# Minibinder edits against a heavy metal-binding domain-containing protein

The target was a heavy metal-binding domain-containing protein from Methanomassiliicoccales.

Target sequence: MIVTTTKEVPGRNYMIIGIAKGTGGGEERKKSVSEYCDEAISDLEDCARQMYADAVVAVSFSVTETGGEKHRRCQVLAYGTAVSFLDR

Starting binder: GRRRALLLMLNEDTGEQLQLEADLDDPDFEPSVPDGADMVGTVAVKLVVRDEDGDTEPYFATIRARSAADTRRAALDLVREARAQ

In silico complex, binder last:
């Protein structure tokens, strides 16, 4: 499944299905922010697949850090527009 | 459970779109296309079917709809085609 930050996939006309979302996160000492972003993307792909999407465009991330200096946690939200292509 | 599908319609003249869930195993399924101009004109219709393995298969038609009934008929034709597979 194509997951991209661009507003469209060049050369492909599409219909908008809806918003796809996914989350990741945990203790900062266990995984990098990038790894938690990967989890959020995987979750977002599952969401889009349940929506019958061909792709997710305009993907963005929101990263929140909480907790004290010794026990900091990272929470990642990934979101985008689930689309269905109009051509074969 | 019953085979579910996504039915998508786009009026290419206006950009108006409609999406509906279709039940491929319901012999009485009728797409809820509202009467009126929204799905009249050049209308693209797509049916996306999920198979037993979770893979999707698309079906397409582009029609010149004179009324919402033409669009409903085109949608049902795609459902019938998908059932025959």
């Amino acid at each position: 499944m194509i997951v991209t930050t661009t507003k469209e996939v060049p050369g492909r006309n599409y219909m908008i299905i809806g918003i796809a979302k996914g989350t990741g996160g945990g203790e900062e000492r266990k995984k990098s922010v990038s790894e938690y972003c990967d989890e959020a993307i995987s979750d977002l792909e599952d969401c889009a697949r349940q929506m019958y999407a061909d792709a997710v465009v305009a993907v963005s991330f929101s990263v929140t850090e909480t907790g004290g200096e010794k026990h900091r946690r990272c929470q990642v939200l990934a979101y985008g527009t689930a689309v269905s292509f109009l051509d074969r | 459970g019953r085979r579910r599908a996504l039915l998508l319609m786009l009026n290419e003249d206006t950009g108006e779109q409609l999406q509906l869930e279709a039940d491929l195993d319901d012999p009485d399924f009728e797409p809820s296309v509202p009467d009126g101009a929204d799905m009249v004109g050049t209308v693209a219709v797509k049916l996306v079917v999920r198979d037993e393995d979770g893979d999707t298969e698309p079906y397409f038609a582009t029609i010149r709809a004179r009324s919402a009934a033409d669009t409903r008929r085109a949608a049902l034709d795609l459902v019938r085609e998908a059932r025959a597979q």

All structures and outcomes here are model predictions, untested by experiment.

## M9->I and F60->A

Of the starting design and this mutant, the predicted better binder was the starting design, by far. Binder F60, on strand 4, had packed against target L86, D87 and R88, while M9 on strand 1 only grazed target M15. The mutant could not be placed confidently. Losing the ring was the likelier cause, though neither edit was tried alone.

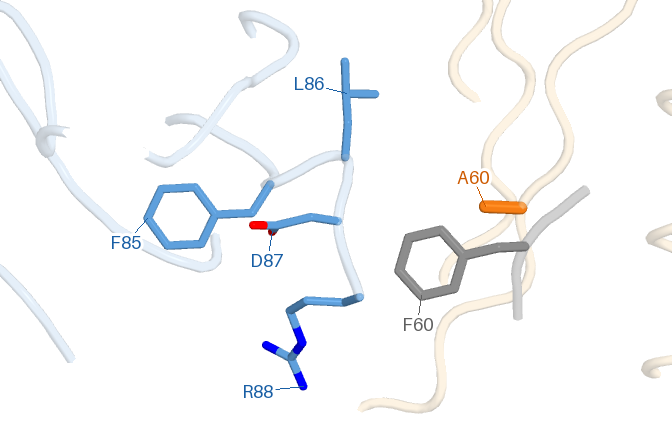
F60->A beside target F85, L86, D87 and R88, with the old side chain gray, the new one orange and target residues blue. Each close-up shows one of several predicted models, with close polar atoms joined by dashes; only those that persist from model to model count as bonds in the text.

## P31->R

As a variant of the starting design, P31->R was a stronger predicted binder and became the parent. Neither residue at this helix 1 position held a steady target contact. Elsewhere, binder L8 took over from L6 and Q19 in packing against target I17, but the contacts did not explain the gain.

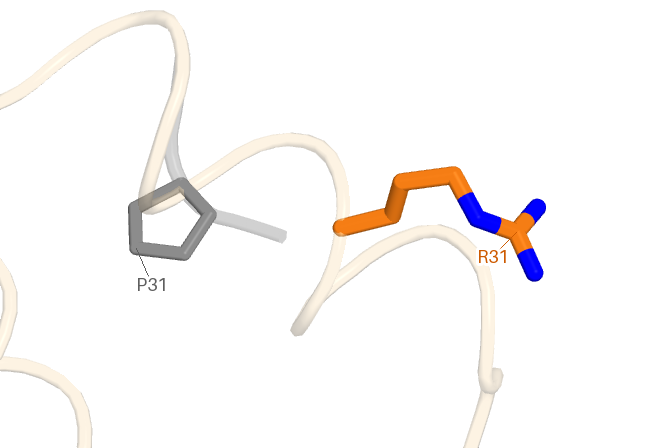
P31->R, with the old binder laid onto the new pose and no target residue close enough to draw.

## R4->K and D55->L

With these edits, predicted binding worsened sharply, and the parent stayed. Binder R4 on strand 1 and D55 on strand 4 had only brushed target Y52, yet the mutant had no reliable pose. Such light contacts did not account for the loss.

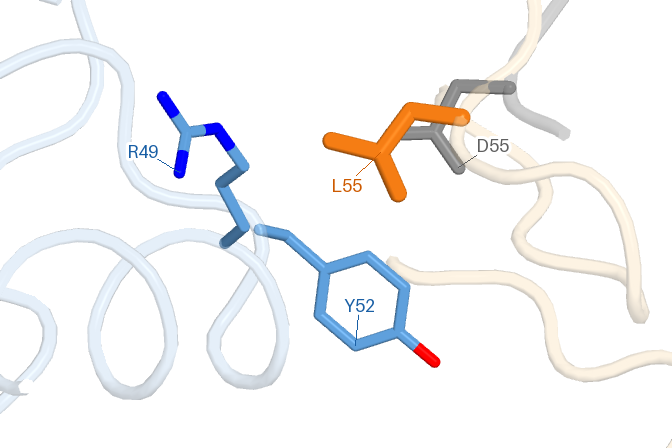
D55->L near target R49 and Y52.

## L10->T and F60->W

This pair seemed to leave predicted affinity far lower and was dropped. Binder L10, on strand 1, had packed against target L86. F60 had packed against L86 and R88, its backbone hydrogen bonding to R88. No confident placement emerged. The larger indole may have fitted poorly, or polar threonine may have suited L86 badly.

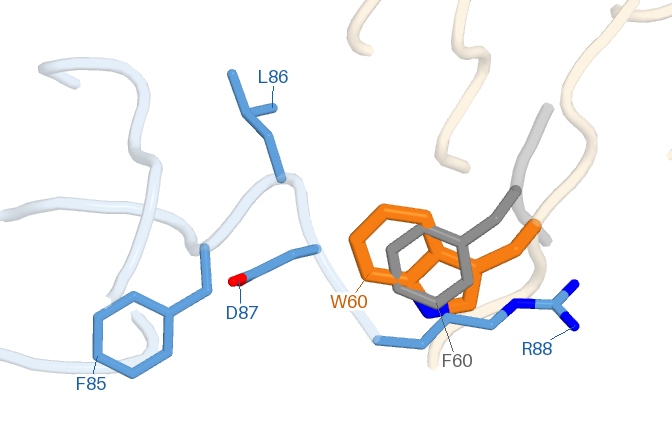
F60->W beside target F85, L86, D87 and R88.

## L10->A and V48->N

Between parent and mutant, the model favored the mutant, which became the parent. Binder A10 kept only a faint touch on target L86, while N48, on strand 3, packed against target Y52 as valine had. Binder Q17 lost its hydrogen bond to the target I16 backbone, and K46 its packing on L86. These changes did not explain the gain, but showed that a large residue at position 10 was dispensable.

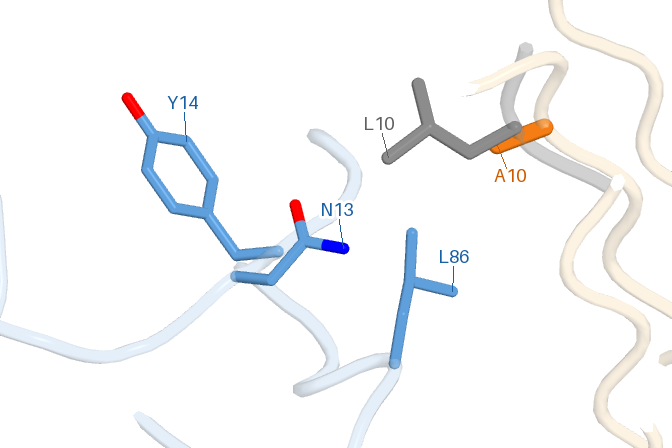
L10->A near target N13, Y14 and L86.

## A10->V and E12->A

This mutant was predicted to bind far more weakly and was discarded. Binder V10 gained packing on target M15 and L86, but alanine at loop position 12 lost glutamate's hydrogen bond to target N13. Binder R50 also traded a hydrogen bond to the target Q50 backbone for one to Y52. The lost bonds or valine's branched shape could have been responsible.

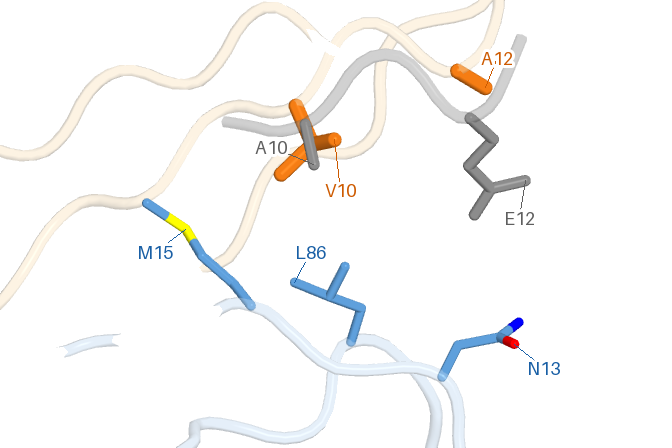
A10->V and E12->A beside target N13, M15 and L86.

## E12->K and R50->E

Here, modelled binding fell steeply, and the parent stood. Binder R50, on strand 3, had hydrogen bonded to the backbone of target R49 and Q50 and packed against Q50 and Y52. Glutamate kept only the Y52 packing, and binder K12 merely grazed target N13. Shorter and unable to donate hydrogen bonds, glutamate was plausibly a poor substitute, though both edits reversed a charge.

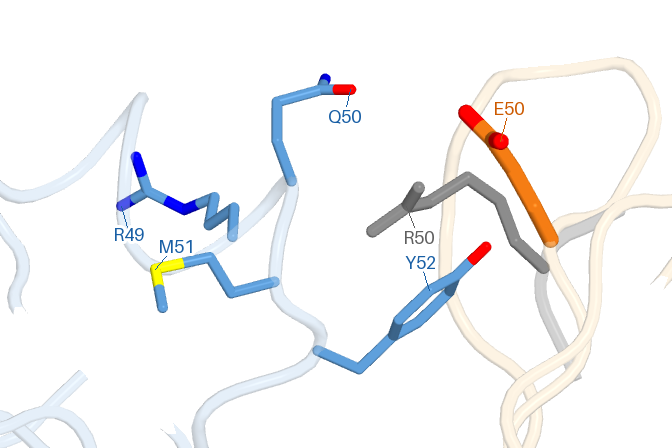
R50->E beside target R49, Q50, M51 and Y52.

## A10->L and R50->M

These edits appeared to raise predicted affinity, and both were carried forward. The restored binder L10 packed against target M15 and L86, and binder K46 regained L86. Binder M50 gave up arginine's hydrogen bonds but still lay against target Q50 and Y52. Nonpolar packing may have outweighed those bonds, although neither edit could be credited separately.

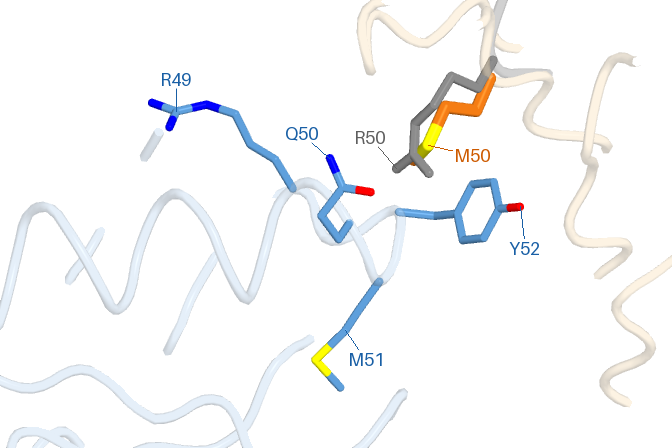
R50->M beside target R49, Q50, M51 and Y52.

## E12->L and E21->K

Of the two designs, the parent was the better predicted binder and was retained. Binder L12 packed against target N13 in place of the hydrogen bond. On strand 2, binder E21 had both hydrogen bonded to and packed against target Y52, whereas lysine made no steady contact. Glutamate can accept a bond from a tyrosine hydroxyl and lysine cannot, which may have contributed.

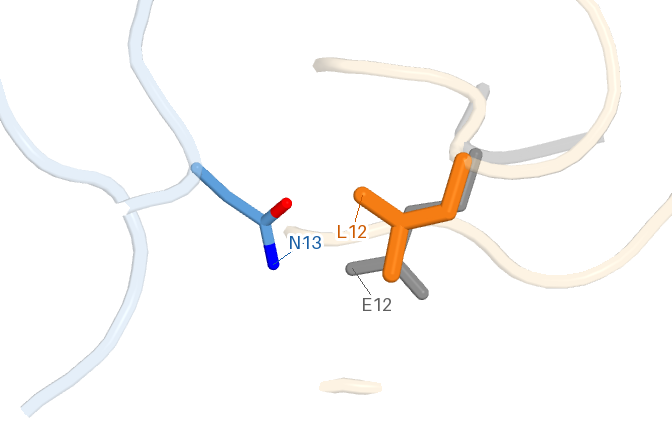
E12->L beside target N13.

## Q17->S and V33->I

This mutant was expected to bind about as well as the parent, which stayed. On strand 2, binder S17 packed against target M15 as glutamine had, suggesting that this contact needed little length. Loop position 33 had no steady target contact with either residue.

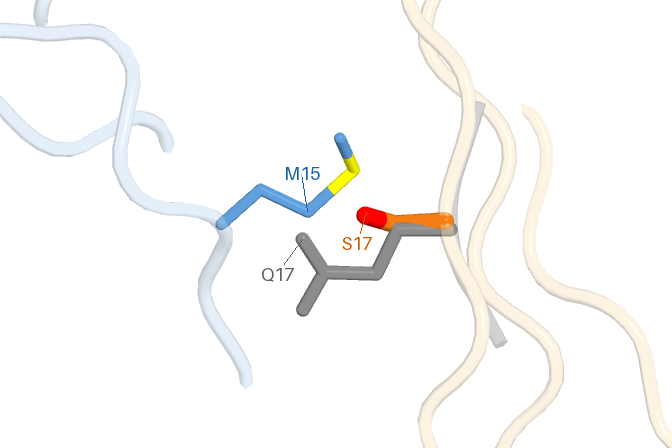
Q17->S beside target M15.

## A5->G and E12->D

With this pair, computed binding worsened, and neither edit was kept. Binder D12, a methylene shorter than glutamate, lost the hydrogen bond to target N13. Position 5, on strand 1, grazed target Y52 before and after. Binder L8 lost its packing on target I17 and N48 on Y52, as L6 and R4 took up those contacts. Glycine may have loosened the strand.

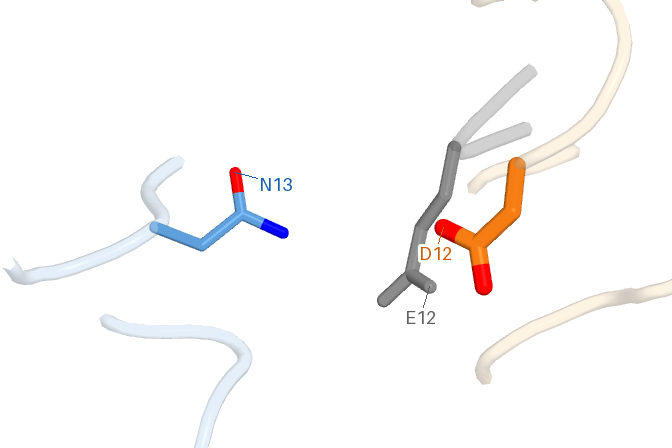
E12->D beside target N13.

## E12->R and T71->S

These edits seemed to leave predicted affinity about where it was, so the parent remained. Binder R12 only brushed target N13, and position 71, on helix 2, made no steady target contact either way. The N13 hydrogen bond therefore looked dispensable, and its loss alone was an unlikely explanation for the earlier setbacks involving position 12.

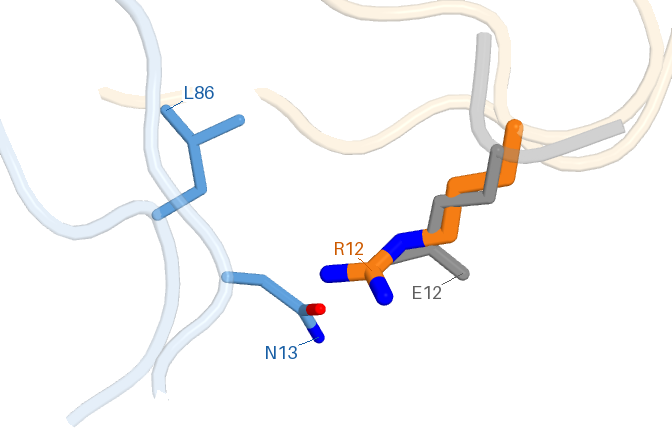
E12->R near target N13 and L86.

## M50->S

Between the parent and M50->S, the prediction strongly favored the parent, which was kept. Binder M50 had packed against target Q50 and Y52, while serine just grazed Y52. This single edit suggested that the position needed enough length to cover both residues.

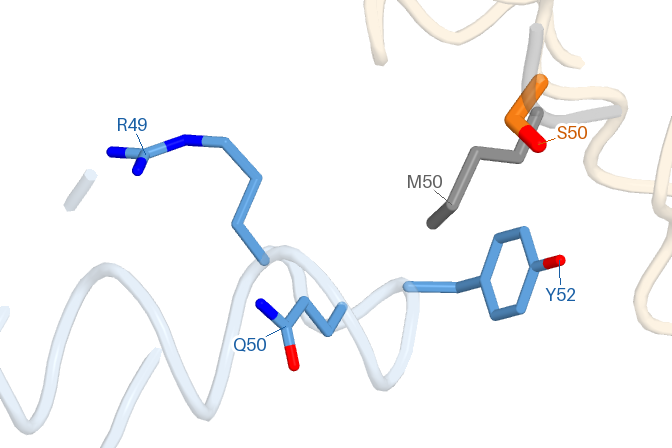
M50->S beside target R49, Q50 and Y52.

## L20->F and D77->A

As a variant of the parent, this was a roughly equal predicted binder and was not adopted. Binder positions 20, on strand 2, and 77, on helix 2, had no steady target contacts before or after, consistent with the unchanged outcome.

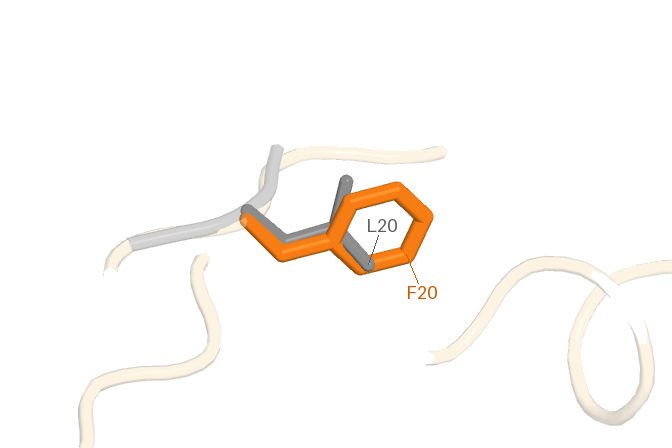
L20->F, with no target residue close enough to draw.

## V45->L and T71->S

Here, modelled binding held, and the parent stayed. Neither binder position 45, on strand 3, nor position 71 steadily touched the target. Binder L8 and L10 lost their packing on target L86 without evident cost.

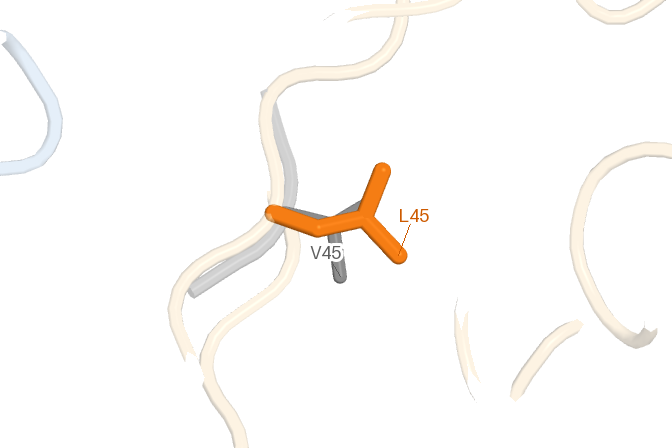
V45->L, with no target residue close enough to draw.

## M50->Q

This edit appeared to lower predicted affinity and was set aside. The binder's glutamine kept the packing on target Y52 and hydrogen bonded to the target R49 backbone, but lost methionine's packing on target Q50. Binder N48 also gained a hydrogen bond to target S84. The new polar contacts apparently did not repay the lost nonpolar coverage.

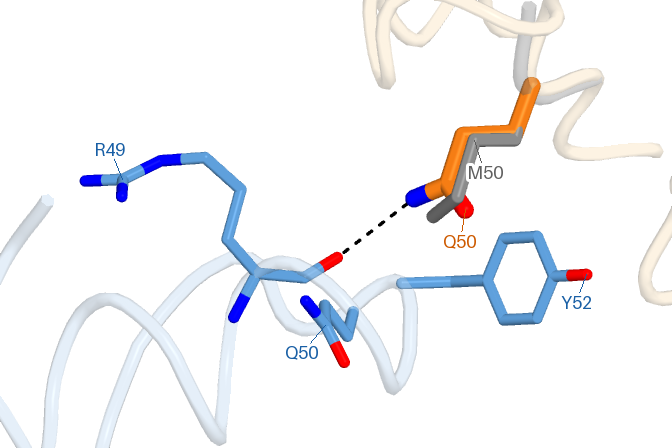
M50->Q beside target R49, Q50 and Y52.

## R4->A and E21->G

Of parent and mutant, the predicted better binder was the parent, which stood. Binder R4 had grazed target Q50 and Y52, and alanine still grazed Y52. Binder G21 lost glutamate's hydrogen bond and packing with Y52. That loss, shared with E21->K, was a plausible cause, though glycine could also have weakened strand 2.

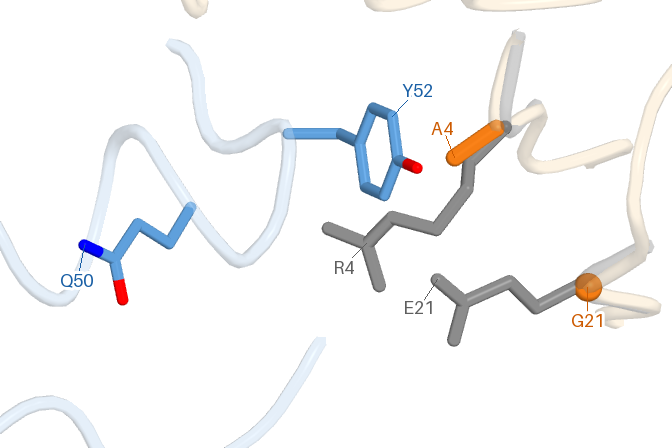
E21->G and R4->A near target Q50 and Y52.

## The resulting design

The best design carried P31->R, V48->N and R50->M, with position 10 back at leucine. It was predicted to bind far better than the start, with a confidently modelled interface.

Final binder: GRRRALLLMLNEDTGEQLQLEADLDDPDFERSVPDGADMVGTVAVKLNVMDEDGDTEPYFATIRARSAADTRRAALDLVREARAQ

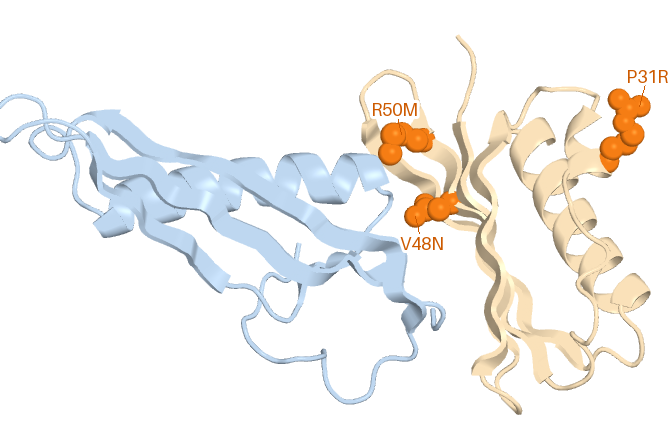
The whole final complex, with the target pale blue, the binder pale orange and side chains that differ from the start as orange spheres.

## What the predictions favored

The predictions favored a binder sheet covering two target patches. Around target Y52, binder L6, E21, N48 and M50 all packed against the tyrosine, with E21 hydrogen bonding to it and N48 to its backbone. Position 50 had the clearest preference: a long, nonpolar side chain that also reached target Q50.

On the other patch, binder L8 and L10 covered target M15 and L86, L8 also reached I17, and F60 lay against L86 and R88. Binder Q19 hydrogen bonded to the target I16 backbone. Binder K46 formed a salt bridge with target D54 and hydrogen bonds to S84 and the F85 backbone. L8, Q19 and K46 were never edited, so their importance was inferred from contacts alone. The predictions also favored arginine at position 31, for unclear reasons, and tolerated R12 and S17.

The clearest edits to avoid were serine and glutamine at binder position 50. Paired edits also argued, less firmly, against glutamate there, against replacing F60 or E21, against threonine or valine at position 10, and against glycine in the strands.